# Side-chain swaps in a nanobody against a bacterial DUF6894 protein

The starting design was a 112-residue nanobody (VHH), modelled against a bacterial DUF6894 domain-containing protein. Its framework and its CDR2 and CDR3 loops lay against a surface made largely of target strands and loops. Nothing was assayed: all structures and effects on binding are a model's predictions.

Target sequence, possibly one domain of the protein: MPRFFFHIRDGATLIEDPDGSELPDLAAAREEAAQGARFLLAEKLKAGEVLDGQRFEITSAEGVVLALLLFKDLVKLR

Starting nanobody, numbered sequentially rather than by an antibody scheme: EVQLVESGGGLVQAGGSLRLSCVASGITIAGKQLAWYRQPPGNERDWVATIKDDGTYYADSVKGRFTVSRDNAKNTLYLQMNSLEPEDTATYYCWDYYNDIWGQGTLVTVSS

Backbone model:
């Protein structure tokens, strides 16, 4: 299975995922990232923190960014 | 300021070819990580191809049909698209990883 790295970008700051995860395809990686982002957003909301400004950069072992997932895009508001 | 401008999109029949261009200004593209993404109608933006200093990389769905390249003298990124299929229909964007800058996109429509 390919290995995907879930780096978090916040402006100029990159928090690297040092280990990555083996997942069957990019669709699985997108879902894994979405679950992680929801947990992180919930923690920020509990702490009264700003929810904007972060994204996952789903990255291959070769350093290629394969997908971007903006955390705020997971927030569903009417 | 960094700016990317895509062109070359249009309507093409299945099996046809198109070449997209992305002209960069405010940045020198030589040696940089630049990518093509595409957004099919009603869908999320999908990675297509990346050029880095160590080579080129392609999504499985386009391998063997698409070629990413650059002309450093013209400061332009290209995407050669051959053997086009209806599922290639999308708005194509170029992306500068380091500056996090996107172009405005160019629409490619592949008819069956």
């Amino acid at each position: 299975m390919p290995r995907f790295f879930f780096h978090i970008r916040d402006g100029a700051t990159l928090i690297e995922d040092p280990d990555g995860s083996e997942l069957p395809d990019l669709a699985a990686a997108r879902e894994e990232a979405a679950q992680g982002a929801r947990f992180l957003l919930a923690e920020k909301l509990k702490a009264g923190e700003v929810l904007d400004g972060q994204r996952f950069e789903i990255t291959s072992a070769e350093g290629v960014v394969l997908a971007l997932l903006l955390f705020k895009d997971l927030v569903k508001l009417r | 300021e960094v700016q990317l401008v895509e062109s070359g999109g249009g309507l093409v029949q299945a099996g046809g070819s198109l070449r997209l261009s992305c002209v960069a200004s405010g940045i020198t593209i030589a040696g940089k990580q630049l990518a093509w993404y595409r957004q099919p109608p009603g869908n999320e933006r999908d990675w297509v191809a990346t050029i880095k200093d160590d080579g080129t990389y392609y999504a499985d769905s386009v391998k063997g049909r698409f070629t990413v390249s650059r002309d450093n003298a013209k400061n332009t990124l290209y995407l050669q698209m051959n053997s086009l299929e209806p599922e290639d229909t999308a708005t194509y964007y170029c992306w500068d990883y380091y500056n996090d800058i996107w172009g405005q996109g160019t629409l490619v429509t592949v008819s069956s």

In the binder's framework, Y37 hydrogen-bonded to the backbone of target V65, W47 lay against V64 and L66, W102 met L68, and E44 and D46 formed salt bridges with helical R30. In CDR2, T50 touched target V64, Y57 covered E62 and V64, and K52 hydrogen-bonded to the E62 backbone. In CDR3, W95 rested on target V65 and L68, Y97 touched V65 and hydrogen-bonded to R9 and E57, and D100 formed a salt bridge with R55.

A script chose the swaps, and each variant was compared with the best design so far, the incumbent.

## Trial 1: Y97F

Y97F, in CDR3, likely made the binder neither tighter nor looser, and the starting design remained the incumbent. Without the hydroxyl, the hydrogen bonds to target R9 and E57 disappeared. F97 instead lay against E57 and V65 and made a backbone hydrogen bond with R55.

Elsewhere, binder Q33 gained contact with target V65 and a bond to its backbone, while binder Y37 moved its bond from V65 to L66. The binder's E44 lost its salt bridge and K52 its hydrogen bond. Gains and losses appeared to cancel.

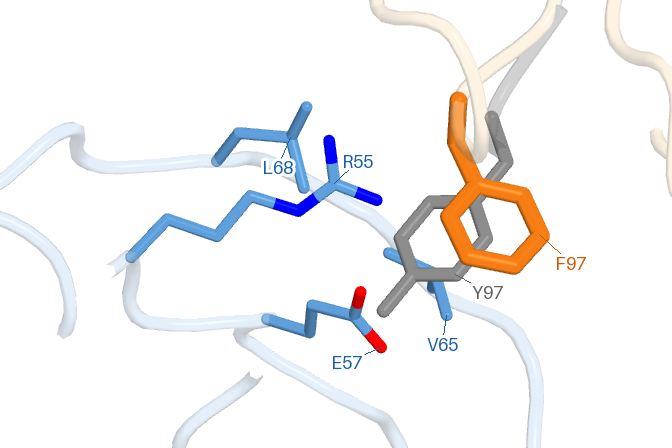
Y97F near target R55, E57, V65 and L68, with the old binder laid onto the new pose (old side chain gray, new orange, target residues blue). In every panel, a dashed line is a polar contact in that particular model; only those that persist from model to model count as bonds in the text.

## Trial 2: Q33R and Y98F

Together, Q33R in CDR1 and Y98F in CDR3 were predicted to strengthen binding, and this variant became the incumbent. Q33 had only grazed target G63, V64 and V65, whereas the longer arginine, a good donor for backbone carbonyls, hydrogen-bonded to the G63 backbone. Y98 had made no lasting contact, and F98 merely brushed target R9.

Binder Y37 gained contact with target L68, W95 exchanged L68 for E57, and T50 loosened from V64. Binder Y97 now bonded to R9 through backbone instead. The arginine's bond was a plausible source of the gain, but the trial could not apportion credit between the swaps.

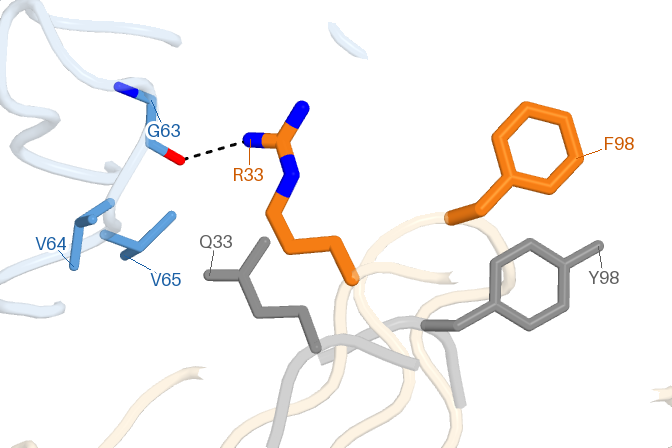
Q33R and Y98F, shown with target G63, V64 and V65.

## Trial 3: F98G and D100E

The variant carrying F98G and D100E, both in CDR3, was predicted to engage the target far less strongly than the incumbent, and was discarded. F98 had skimmed target R9, while D100 had rested against R9 and paired with R55, close to the similarly charged E57. The variant could not be placed reliably, so its contacts were unknown. A more flexible loop, a displaced carboxylate or both could have been responsible.

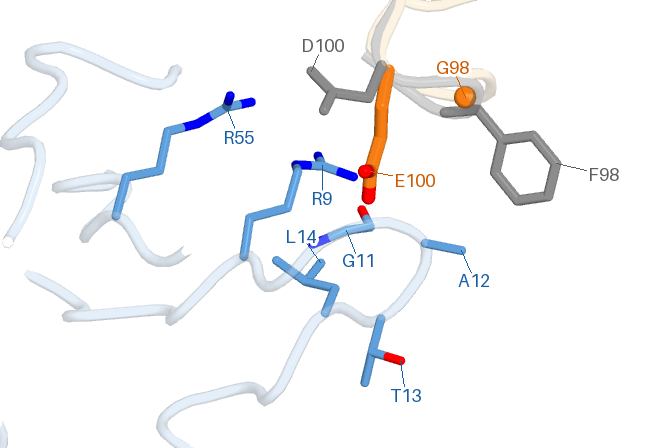
F98G and D100E laid onto the earlier design's pose, with target R9, G11, A12, T13, L14 and R55.

## Trial 4: D100E

D100E alone was a probable severe impairment, and the incumbent stayed. Again no dependable pose emerged, so this swap sufficed for a loss like that of trial 3. Glutamate keeps the charge but adds a methylene group. The extra reach may have spoiled the pairing with target R55 or brought the carboxylate too near target E57.

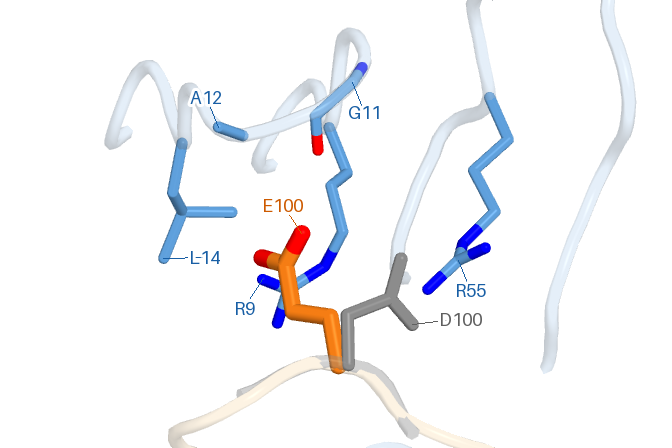
D100E laid onto the earlier design's pose, with target R9, G11, A12, L14 and R55.

## Trial 5: Y57D

Y57D, in CDR2, likely made the binder far looser than the incumbent and was rejected. The tyrosine had covered target E62 and V64, and without it the model found no convincing placement. Aspartate offers little nonpolar surface to a valine and would put a negative charge beside a glutamate; either could have contributed.

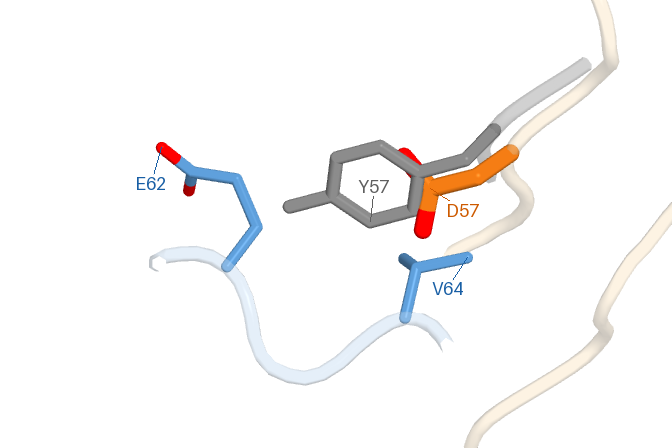
Y57D beside target E62 and V64.

## Trial 6: D100G

D100G was predicted to weaken binding greatly and was not kept. Glycine removed the side chain that had met target R9 and R55, and the pose became uncertain. Any relief from repulsion by target E57 evidently did not compensate. With glutamate also disfavored, the site seemed to need both the charge and the length of aspartate.

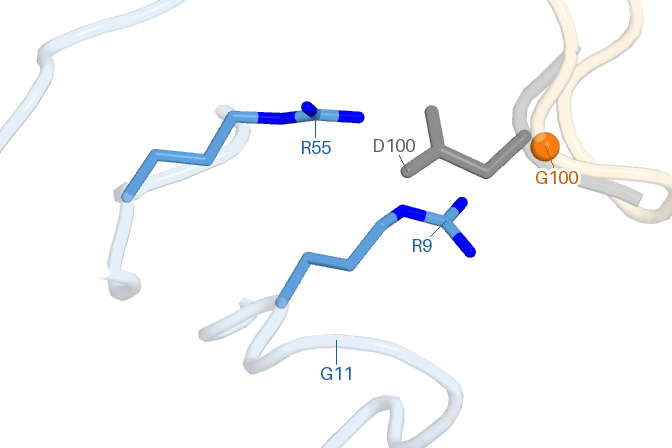
D100G laid onto the earlier design's pose, with target R9, G11 and R55.

## Trial 7: Y97V

The Y97V variant was predicted to engage the target more strongly than the incumbent, and replaced it. Valine gave up the ring's contact with target V65 but kept the backbone hydrogen bond with R9. Binder W95 regained target L68, and binder F98 formed a backbone bond with R9.

A compact, β-branched side chain may have let CDR3 settle better against the target's strand. This was consistent with trial 1, where removing the hydroxyl but keeping the ring had brought no gain.

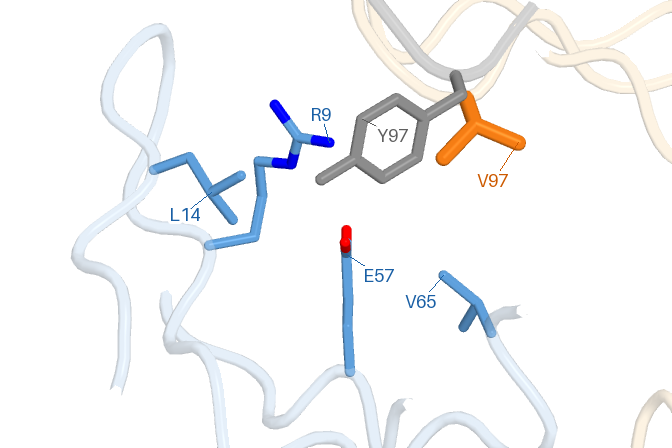
Y97V among target R9, L14, E57 and V65.

## Trial 8: D100E

With V97 in place, D100E was a probable large setback and was dropped. The incumbent's aspartate still touched target R9 and paired with R55, while the glutamate variant had no trustworthy pose. A smaller residue at binder position 97 had apparently not made the longer acid easier to accommodate.

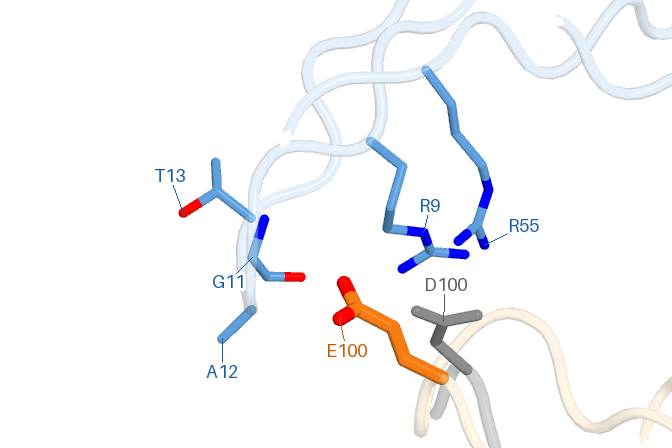
D100E laid onto the earlier design's pose, with target R9, G11, A12, T13 and R55.

## Trial 9: F98S and D100E

F98S with D100E likely made the binder much looser, leaving the incumbent in place. F98 had made a backbone bond with target R9, and D100 its salt bridge with R55, but neither could be assessed in the poorly defined new complex. Because D100E was so damaging alone, the result said little about serine.

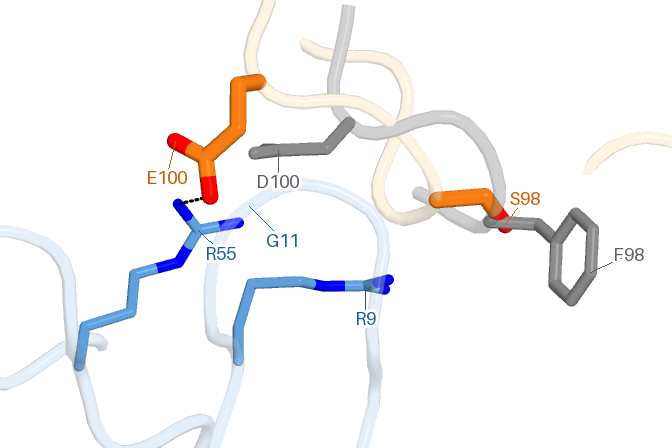
F98S and D100E near target R9, G11 and R55.

## Trial 10: Y57W

Y57W was predicted to weaken binding sharply and was set aside. Tryptophan retained an aromatic face, yet the model could no longer position the binder with confidence. The larger indole may not have fitted where tyrosine lay across target E62 and V64. Taken with Y57D, this suggested a requirement for ring size and shape as well as nonpolar surface.

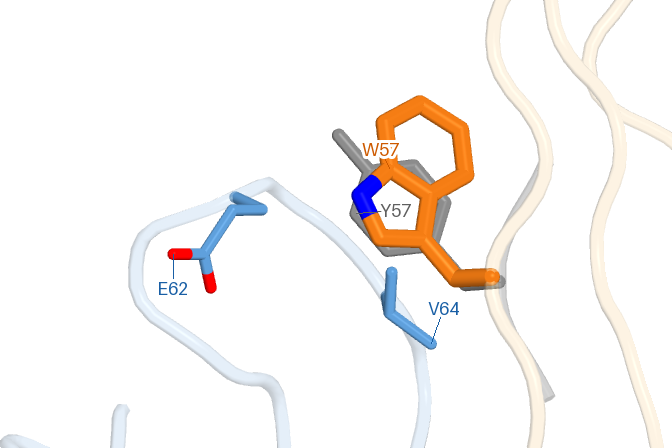
Y57W beside target E62 and V64.

## Trial 11: K52N

The K52N variant, altered in CDR2, was expected to engage the target much less strongly than the incumbent, and was rejected. Lysine had lain against target G63 and hydrogen-bonded to the E62 backbone; asparagine only grazed E62. The backbone bond between binder F98 and target R9 also vanished. The shorter, neutral side chain probably could not reach far enough, and it offered no positive charge to this acidic loop.

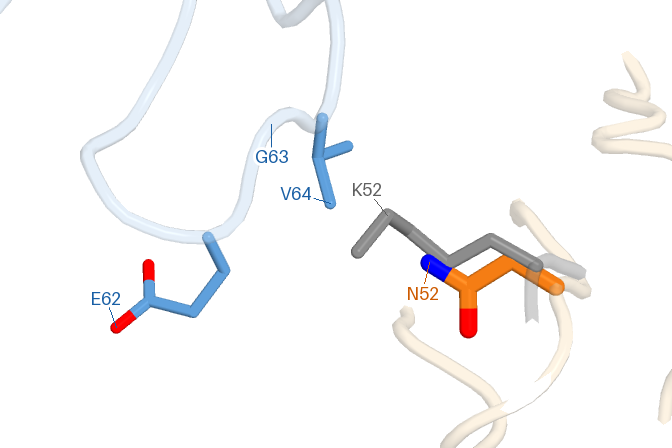
K52N near target E62, G63 and V64.

## Trial 12: F98Q

F98Q, in CDR3, was a probable improvement, and the variant became the incumbent. The contacts did not explain this: F98 had made a backbone hydrogen bond with target R9, whereas Q98 only brushed that residue. A polar side chain may simply have suited a position with so little target contact.

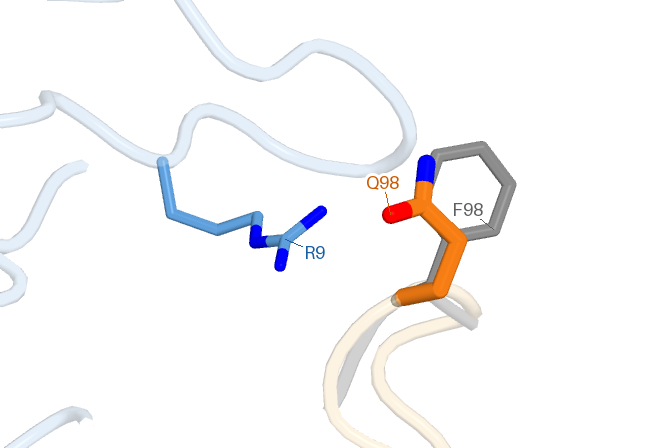
F98Q beside target R9.

## Trial 13: D100E

Made alongside Q98, D100E likely left the binder far looser than the incumbent, and was not retained. The aspartate's arrangement against target R9 and R55 again gave way to an unreliable pose. The preference for the shorter acid had thus persisted through changes at binder positions 97 and 98.

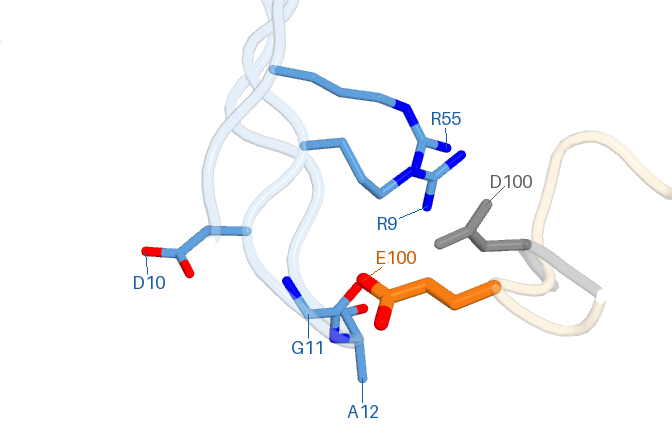
D100E laid onto the earlier design's pose, with target R9, D10, G11, A12 and R55.

## Trial 14: R33G

R33G, in CDR1, was predicted to weaken binding substantially, so arginine stayed. Glycine lost the hydrogen bond to the target G63 backbone and made no lasting contact of its own. Binder V97 also lost its backbone bond with target R9, suggesting that R33 helped hold the wider interface in register. This showed arginine's predicted advantage over glycine, though it did not separate the swaps of trial 2.

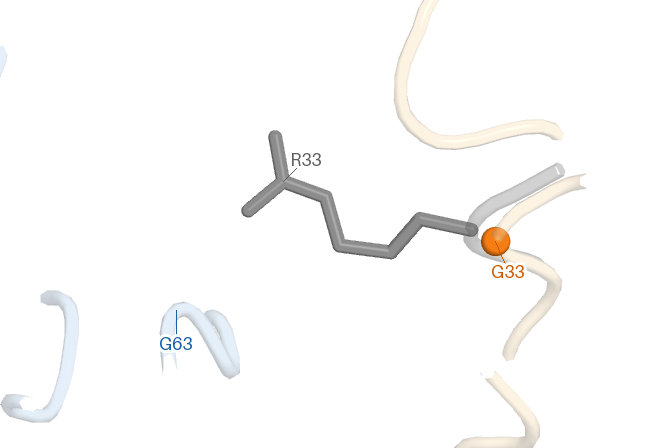
R33G near target G63.

## Trial 15: G31N

The G31N variant was predicted to engage the target about as strongly as the incumbent, and was not adopted. Neither residue at this CDR1 position made sustained contact with the target, so the added amide presumably had nothing to bind or obstruct.

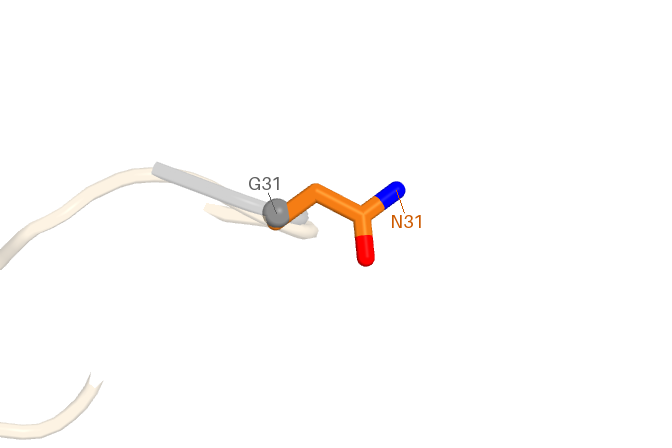
G31N, with no target residue close enough to be drawn.

## Trial 16: K52R

K52R was a probable impairment, though milder than K52N had been, and lysine was kept. Arginine preserved both the positive charge and the hydrogen bond to the target E62 backbone, so the contacts did not account for the loss. Its broader guanidinium group may have fitted the loop less well than lysine's slender tip.

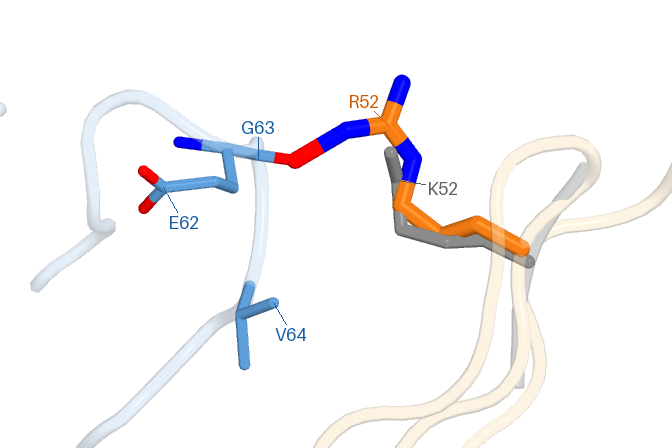
K52R near target E62, G63 and V64.

## Trial 17: A30S and D100E

A30S, in CDR1, combined with D100E likely made the binder far looser, and the incumbent stood. Binder A30 had made no stable contact, whereas D100 had held target R9 and R55. The variant's placement was uncertain, as it had been with D100E alone, so nothing could be concluded about the serine.

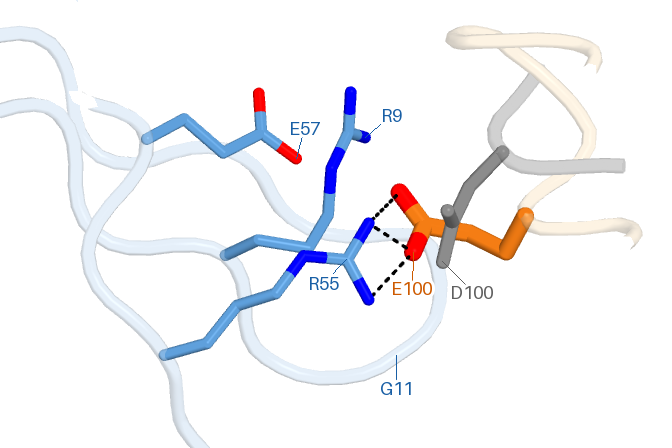
D100E with target R9, G11, R55 and E57.

## Trial 18: D54S

D54S, in CDR2, was predicted to leave binding essentially unchanged and was not carried forward. Neither aspartate nor serine touched the target consistently. The negative charge at this position therefore seemed to matter little to the interface.

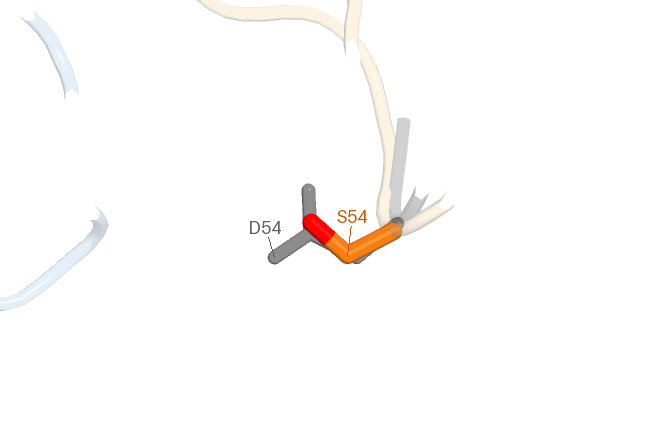
D54S, with no target residue near enough to be drawn.

## Trial 19: T50I

The T50I variant, altered in CDR2, was predicted to engage the target far less strongly than the incumbent, and was discarded. Threonine had only just reached target V64, and the isoleucine variant had no well-defined pose. So faint a contact did not explain the loss. Isoleucine may have crowded the neighboring binder residues that met V64, or removed a structurally useful hydroxyl.

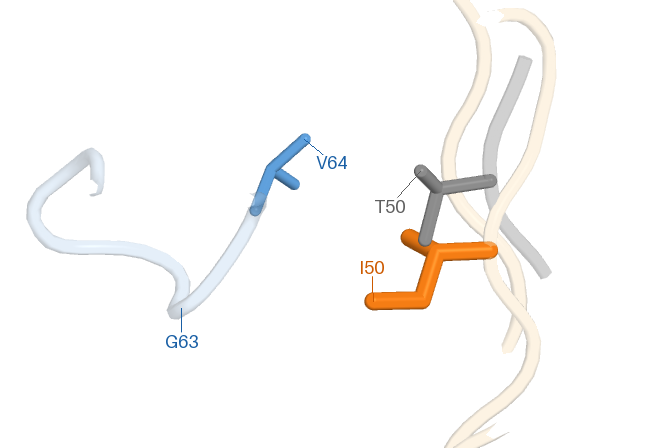
T50I near target G63 and V64.

## The final design and the target's preferences

The best design came from trial 12 and differed from the start by Q33R, Y97V and Y98Q, the last reached by way of phenylalanine. It was predicted to bind far better than the starting design, and its interface was modelled with confidence.

Final sequence: EVQLVESGGGLVQAGGSLRLSCVASGITIAGKRLAWYRQPPGNERDWVATIKDDGTYYADSVKGRFTVSRDNAKNTLYLQMNSLEPEDTATYYCWDVQNDIWGQGTLVTVSS

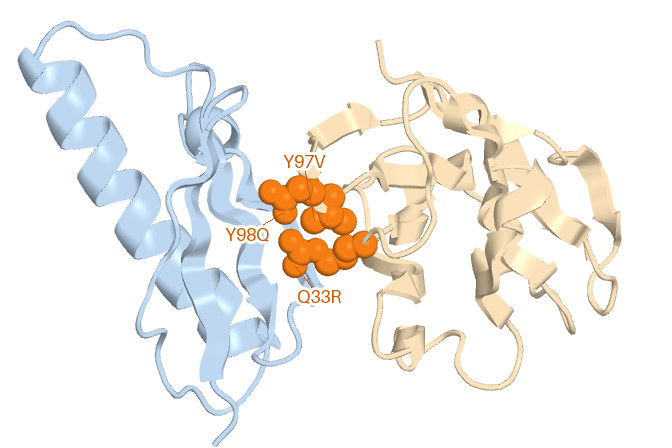
The whole final complex, with the target pale blue, the binder pale orange and the side chains that differ from the start as orange spheres.

The predictions favored a binder that combined nonpolar cover of target V64, V65, L66 and L68 with hydrogen bonds to the target's backbone. Binder Y37, W47, W95 and W102 supplied much of the cover, and Y37 bonded to the V65 backbone, although none of them was varied. At the target's E62–V64 loop, the predictions favored long, positive donors, R33 for the G63 backbone and K52 for the E62 backbone, together with a tyrosine ring at binder position 57 and a small threonine at 50.

In CDR3, they favored aspartate at 100 to pair with target R55, a compact valine at 97 with its backbone bond to target R9, and glutamine over phenylalanine at 98. Binder positions 31 and 54 were indifferent to the swaps tried. The changes to avoid, on these predictions, were lengthening or removing the acid at 100, stripping the side chain from 33, putting asparagine or arginine at 52, placing an acid or a larger ring at 57, and introducing isoleucine at 50. At 52, 57 and 100, even a close chemical relative was predicted to be a poor substitute.